A tryptophan on a β-strand, with both acidic and basic side chains nearby, marks the site addressed here on a LytTR family transcriptional regulator from Lacihabitans. The sequence used may be a single domain of that protein, and the binder is a 125-residue nanobody. All structures and binding changes described here are computational predictions, not laboratory measurements.

Target sequence: MALKNLHIIRNIELDPEDILMFESDVNYSLIWLQNGRKLTVAKTLKQISEIVKDAPFVRVNRQVMLNAFHVKCLGDNTNKQTVELNNGVKITFSRRRAADAQNYIQKYLIN

Starting nanobody: QVQLVESGGGLVQAGGSLRLSCAASGRTSGVYDYGWFRQAPGKEREFVAAITWKIGIEYYADSVKGRFTISRDNAKNTVYLQMNSLKPEDTAVYYCAATSAPEITIPDASDYAYWGQGTQVTVSS

In silico complex, binder last:
Amino acid sequence: MALKNLHIIRNIELDPEDILMFESDVNYSLIWLQNGRKLTVAKTLKQISEIVKDAPFVRVNRQVMLNAFHVKCLGDNTNKQTVELNNGVKITFSRRRAADAQNYIQKYLIN
Amino acid sequence: QVQLVESGGGLVQAGGSLRLSCAASGRTSGVYDYGWFRQAPGKEREFVAAITWKIGIEYYADSVKGRFTISRDNAKNTVYLQMNSLKPEDTAVYYCAATSAPEITIPDASDYAYWGQGTQVTVSS
Repeated sequence: MALKNLHIIRNIELDPEDILMFESDVNYSLIWLQNGRKLTVAKTLKQISEIVKDAPFVRVNRQVMLNAFHVKCLGDNTNKQTVELNNGVKITFSRRRAADAQNYIQKYLIN
Repeated sequence: QVQLVESGGGLVQAGGSLRLSCAASGRTSGVYDYGWFRQAPGKEREFVAAITWKIGIEYYADSVKGRFTISRDNAKNTVYLQMNSLKPEDTAVYYCAATSAPEITIPDASDYAYWGQGTQVTVSS
């Protein structure tokens, strides 16, 4: 089933497949698009998660919620659990979220 | 006001490697991203790679993926570009650049507020 476009920013409609990740910054969040464009929105990752709840976004740590469709692989360096995105970014899971986030992501890697 | 100074350019044979450095000084706390651009004679400036300062997200032009690696050393306020498997078409002046705003398009040179003077990279066949 195709995902619906999202209204995260007022008057802007975004295709969920174009969104690589959301990054929390002190007073706002950054939306990372696949084309390298970064947008700001005055919403927390928690608020964004309600808007994107039907798309395959997963919170991996305090600062990052990523799109599982854009994961290249899961990594496991000694005492660290990481995820690598298709653009080469590596992100470390928080200990609290690691098991649930990895299980979520793994479903999309098997595809 | 941020000053950027590139180093590490030079002449190298095809298939070789070079490592560029970009030392940042001044009011660097306002920088969001550091990038490398390059310009060959008679061509427009083109995006090569960028890294975000806070959490180290890397972004690469398709022409350099798998061959070039951008990295940072927070303690030295320095960004590096490791260039491997160099080709004659990589010959250009390489510029370090930095953004001062969070809402930008990473490959778009017009979004970079600060620029270095450039360092020449020449790849002989």

Residues are numbered sequentially along each chain, not by an antibody scheme. In the starting model, the binder's CDR3 runs along the target strand from G36 to T40, CDR2 covers target M21, E23 and the tryptophan, W32, and CDR1 reaches target Y28 and K38. Every change is made in the binder, and each variant is compared with the reference, the best design up to that point.

The first variant combines D33S and P107R. In CDR1, D33 forms a salt bridge with target K38, while in CDR3, P107 rests against target G36. The pair is strongly disfavored by the calculation, and no reliable complex is predicted. Serine removes the charge facing K38 and arginine replaces a compact ring with a long cation, so either could be responsible.

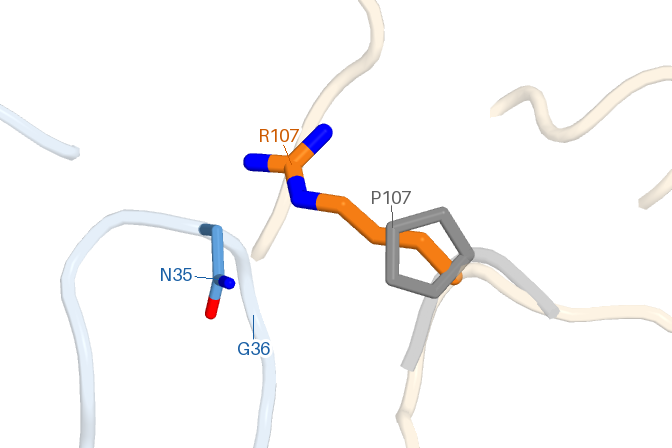
P107R is overlaid on the reference pose near target N35 and G36, with the old side chain in gray, the new one in orange and target residues in blue. In every panel, a dashed line is a polar contact in that particular model; the text goes by what most predictions agree on, which may be fewer bonds.

D33G is paired with I55N, altering the partner of target K38 and a CDR2 isoleucine that lies against target E23 and Q63. The calculation disfavors this variant by a wide margin and finds no dependable binding mode. Loss of the salt bridge is a plausible cause, although the asparagine may also contribute.

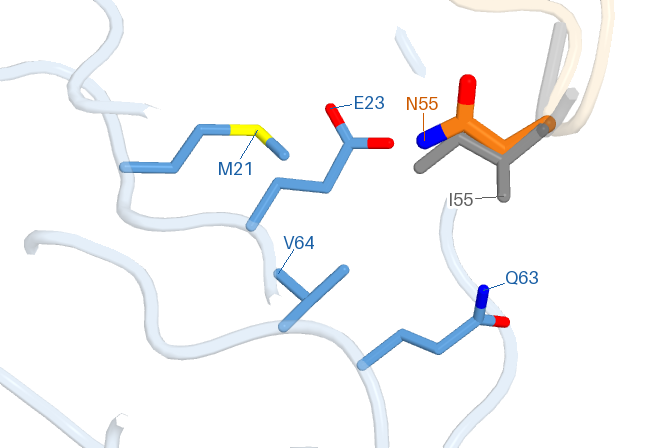
I55N is overlaid on the reference pose beside target M21, E23, Q63 and V64.

D33T and P107M revisit the residues that contact target K38 and G36. This combination is also heavily disfavored, and its placement on the target is uncertain. Threonine cannot supply a negative charge, and methionine lacks the ring with which proline restrains the loop; the two effects cannot be separated.

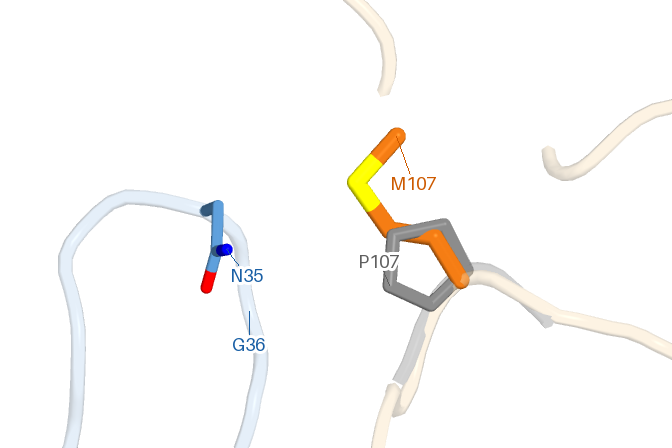
P107M is overlaid on the reference pose next to target N35 and G36.

I104V shortens a CDR3 residue that lies against target K38 and shares a main-chain hydrogen bond with it. The change is favored by the calculation and becomes part of the reference. The hydrogen bond persists, while side-chain packing against K38 recedes in this model. Valine keeps the β-branching that suits an extended backbone and may fit more easily, but the contacts alone do not explain the gain.

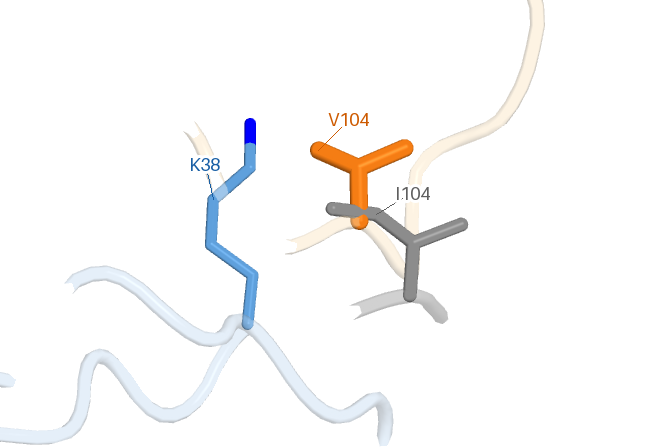
I104V is shown with target K38.

V104I restores isoleucine at the main-chain pairing with target K38, and T105I replaces the threonine that lies against target R37. Together they are strongly disfavored, with no well-defined pose. Since the starting design docks with I104, the loss of the pose points to T105I, perhaps because a larger, wholly nonpolar group suits the neighborhood of the arginine poorly.

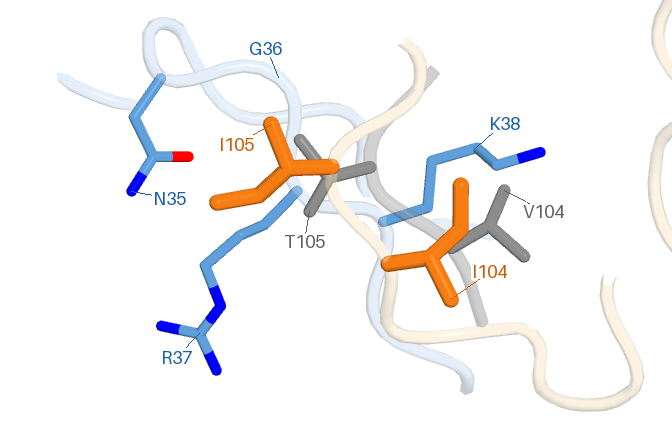
V104I and T105I are shown with target N35, G36, R37 and K38.

D33Y and T105H put aromatic rings in place of the residues contacting target K38 and R37, respectively. The calculation comes out heavily against them and cannot place the nanobody with confidence. Added bulk at either position, or the missing charge at 33, could disturb the fit along this strand.

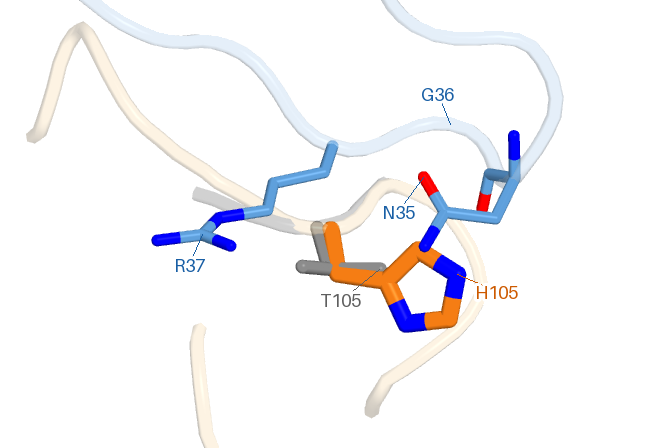
T105H is overlaid on the reference pose near target N35, G36 and R37.

E58M changes a CDR2 residue whose backbone hydrogen-bonds to that of target K90 in the reference, and P107L replaces the proline against target G36. The variant is sharply disfavored and yields no trustworthy complex. Methionine can in principle keep a main-chain bond, which casts some suspicion on the loss of proline, though removing an acid near K90 may matter too.

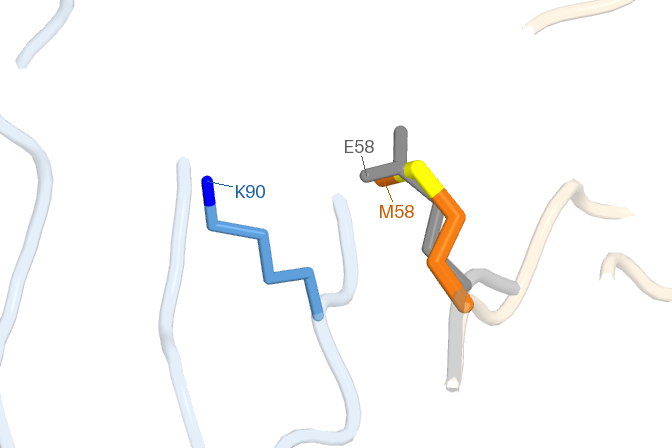
E58M is overlaid on the reference pose beside target K90.

D33R reverses the charge that pairs with target K38, while T105S removes a methyl group from the residue against target R37. This pair is disfavored by a large margin, leaving the binding mode unresolved. Repulsion between arginine and lysine is the more obvious explanation, but the serine is not tested alone.

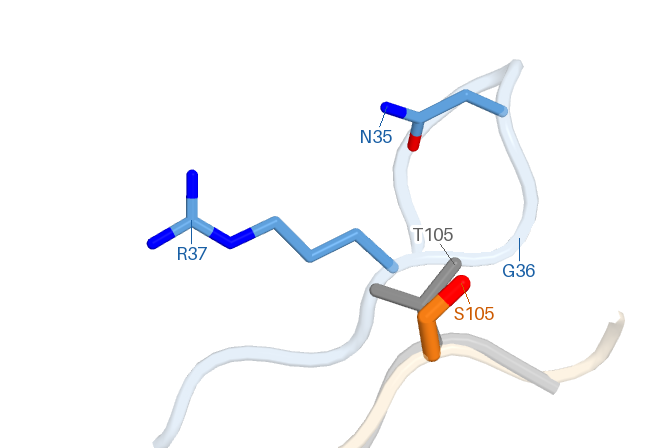
T105S is overlaid on the reference pose near target N35, G36 and R37.

E103G removes a CDR3 side chain that lies over target L39 and T40 and hydrogen-bonds to both the side chain and the backbone of T40. On its own, it is strongly disfavored by the calculation, and no convincing pose remains. The glutamate probably anchors this part of the loop, whereas glycine offers no side-chain acceptor and adds flexibility.

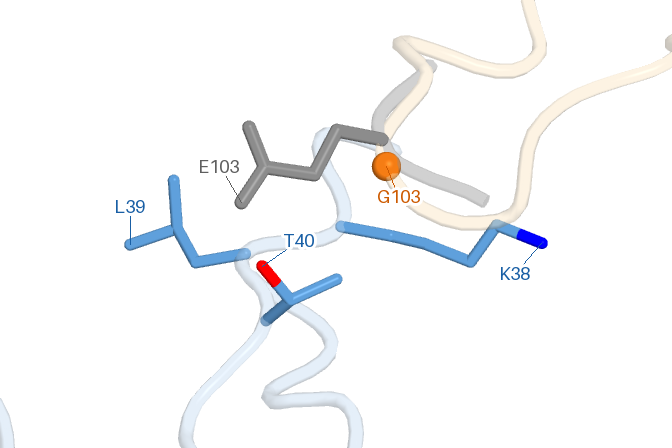
E103G is shown with target K38, L39 and T40.

Y32K and I55S alter CDR1 and CDR2 together. In the reference, binder Y32 only grazes target D25 and Y28, and I55 lies against target E23 and Q63. The calculation strongly favors this variant, and both changes are carried forward. K32 forms a salt bridge with target D25, while binder K54 loses its own bridge to that residue. S55 hydrogen-bonds to target E23 and stays in contact with Q63. Nearby, binder I57 gains packing against target V64 and I91, and binder Y59 against target G88. Better polar matching and a closer seating of CDR2 probably underlie the gain, which cannot be assigned to either change alone.

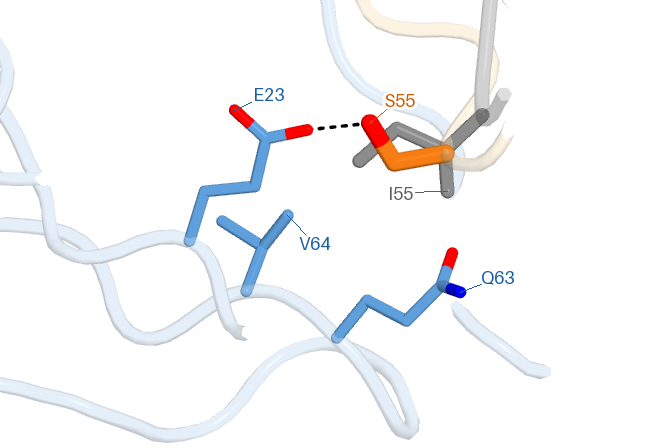
I55S is shown with target E23, Q63 and V64.

Y59T shrinks a CDR2 residue that spans target G36, N87, G88 and V89. The change is heavily disfavored. Threonine makes only glancing contact with target W32 and V89, the binder's framework residues Y60 and K65 lose their hold on target G88, and the salt bridge from binder D33 to target K38 disappears. CDR3 picks up other contacts, including main-chain bonds from E103 to target K38 and from T105 to target G36, but these do not compensate. The broad ring appears to brace the nanobody between two segments of the target.

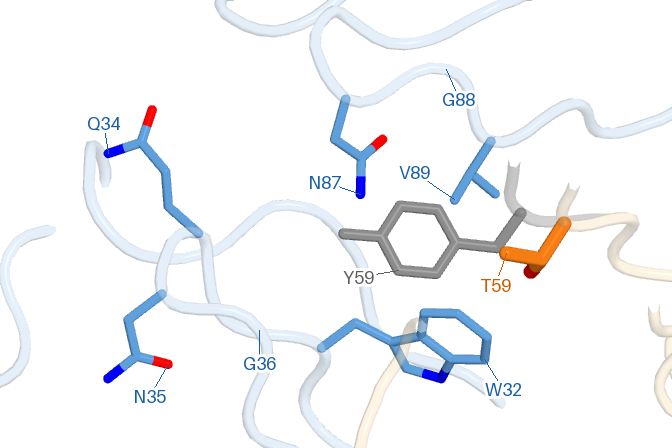
Y59T is shown with target W32, Q34, N35, G36, N87, G88 and V89.

I106P replaces a CDR3 residue that packs against target W32 and K38 and shares a main-chain hydrogen bond with target G36. The calculation disfavors it strongly. P106 makes no persistent contact with the target, binder T105 takes over the bond to G36, binder D33 loses target K38, and binder Y59 leaves target G36 and N87. New contacts form from binder I57 to target V89 and from binder K65 to target E84. Proline has no amide hydrogen and cannot reach as isoleucine does, which likely forces a poorer alignment along the strand.

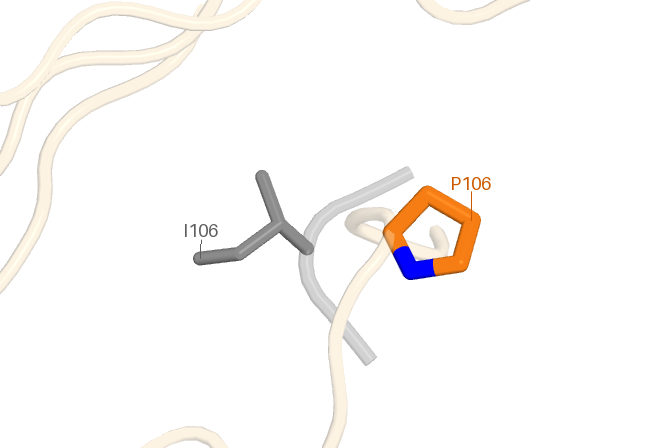
I106P is shown with the previous binder overlaid on the new pose, with no target residue close enough to be drawn.

K54H changes a residue that now only brushes target D25, V26 and Q63, and E103I replaces the glutamate hydrogen-bonded to target T40. The result is strongly disfavored, without a reliable docking arrangement. Isoleucine offers packing surface but no side-chain hydrogen bonds, which fits the earlier result with glycine, although an effect of the histidine cannot be excluded.

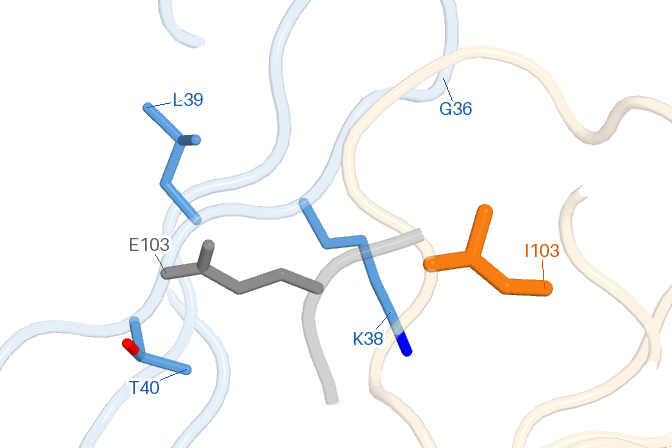
E103I is overlaid on the reference pose near target G36, K38, L39 and T40.

K32R exchanges the cation paired with target D25, and K54S shortens the lysine lying loosely by target D25, V26 and Q63. This variant is favored by the calculation and becomes the reference. R32 keeps the salt bridge and adds a hydrogen bond to target Y28, while S54 hydrogen-bonds to target Q63. The guanidinium group can serve two partners at once, and serine seems better sized for its neighbor than lysine, so both may contribute.

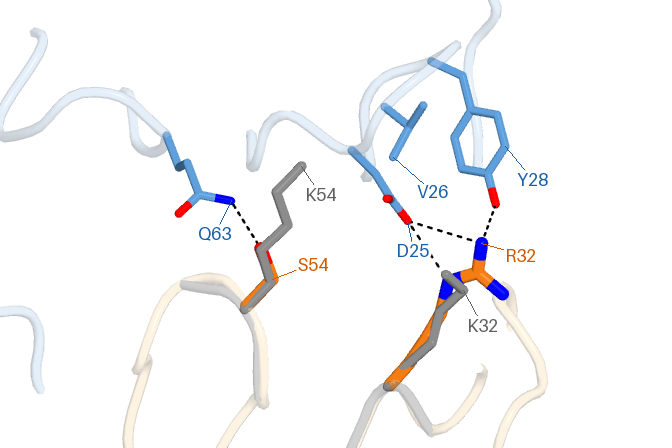
K32R and K54S are shown with target D25, V26, Y28 and Q63.

I57Y and E58T affect adjacent CDR2 residues. I57 nestles among target M21, E23, W32, V64 and I91, and E58 pairs through its backbone with target K90. The calculation weighs heavily against the pair and gives no credible pose. Tyrosine may be too large for this mostly hydrophobic hollow, though the threonine could also be at fault.

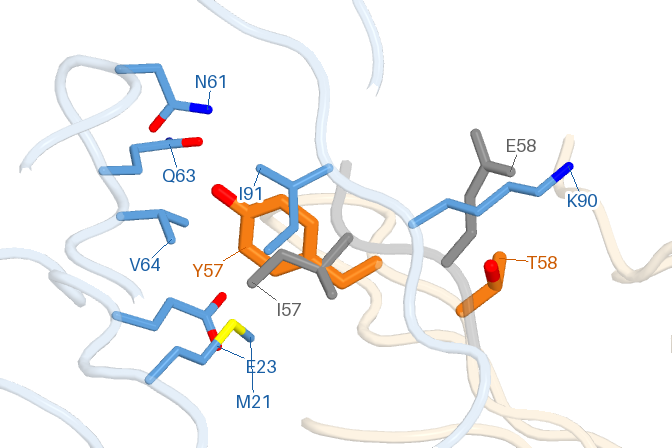
I57Y and E58T are shown with target M21, E23, N61, Q63, V64, K90 and I91.

T52R and S55M enlarge two CDR2 residues, the first lying against target W32 and the second hydrogen-bonded to target E23 and touching Q63. They are disfavored by a wide margin, and the complex is no longer well defined. Arginine may crowd the tryptophan or repel nearby target K38, and methionine gives up the hydroxyl that engages E23.

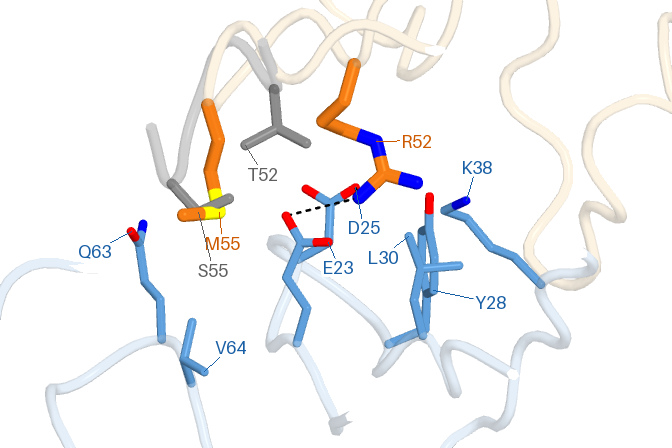
T52R and S55M are shown with target E23, D25, Y28, L30, K38, Q63 and V64.

E103P is a single change at the glutamate that covers target L39 and hydrogen-bonds to T40. It is strongly disfavored by the calculation, with no dependable pose. Proline may distort the loop, but glycine, isoleucine and proline all lack the carboxylate, making the lost bonds to T40 the simplest shared explanation.

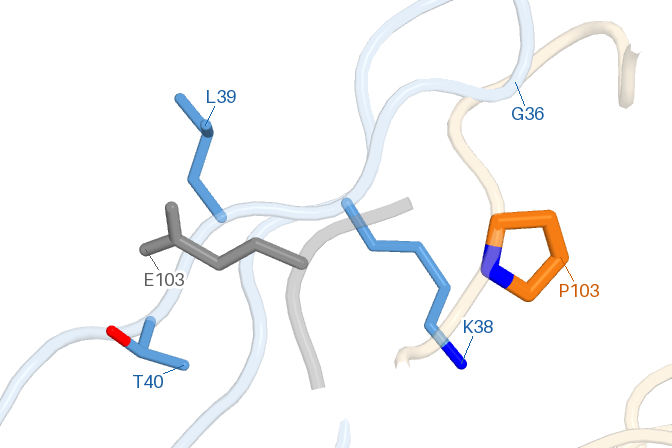
E103P is overlaid on the reference pose near target G36, K38, L39 and T40.

G56P replaces a CDR2 glycine that lightly touches target K90, and P102D replaces a CDR3 proline resting on target Y28 and T40. The calculation sharply disfavors the combination and cannot settle on a binding mode. Proline may not adopt the backbone angles available to glycine, and aspartate puts a charge where a nonpolar ring met the tyrosine; either could account for the result.

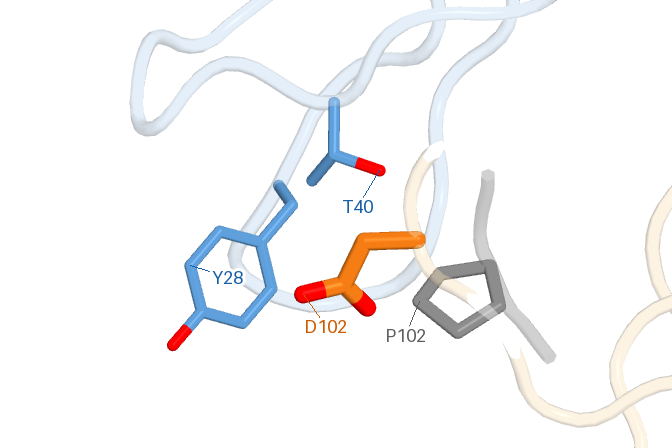
P102D is shown with target Y28 and T40.

The best design overall is the reference obtained with K32R and K54S. It differs from the start by Y32R, K54S, I55S and I104V, is strongly favored over it by the calculation, and has a confidently predicted interface, in which V104 does pack against target K38.

Final nanobody: QVQLVESGGGLVQAGGSLRLSCAASGRTSGVRDYGWFRQAPGKEREFVAAITWSSGIEYYADSVKGRFTISRDNAKNTVYLQMNSLKPEDTAVYYCAATSAPEVTIPDASDYAYWGQGTQVTVSS

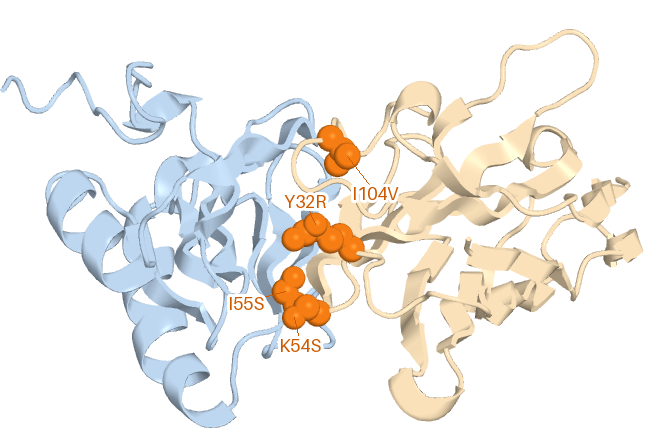
The whole final complex is shown with the target in pale blue, the binder in pale orange and the side chains that differ from the start as orange spheres.

The predictions favor a binder that pairs its CDR3 backbone with target G36 and K38, with valine at 104, isoleucine at 106 against target W32, and glutamate at 103 bonded to target T40. They also favor tyrosine at 59, spanning target G36 and N87 to V89. Single changes support these choices most directly. Around the polar patch of target E23, D25, Y28 and Q63, the preferred arrangement is a cation at binder position 32 and small hydroxyl side chains at 54 and 55, although these are tested only in pairs.

Paired changes further suggest keeping the binder's D33 opposite target K38, I57 in the hydrophobic hollow, the compact threonines at 52 and 105, G56, E58 and the prolines at 102 and 107. For predicted binding, the changes to avoid are removing the acid at 103 or 33, shrinking the ring at 59, placing proline within the strand-pairing segment, and adding bulk where the binder already lies close to the target.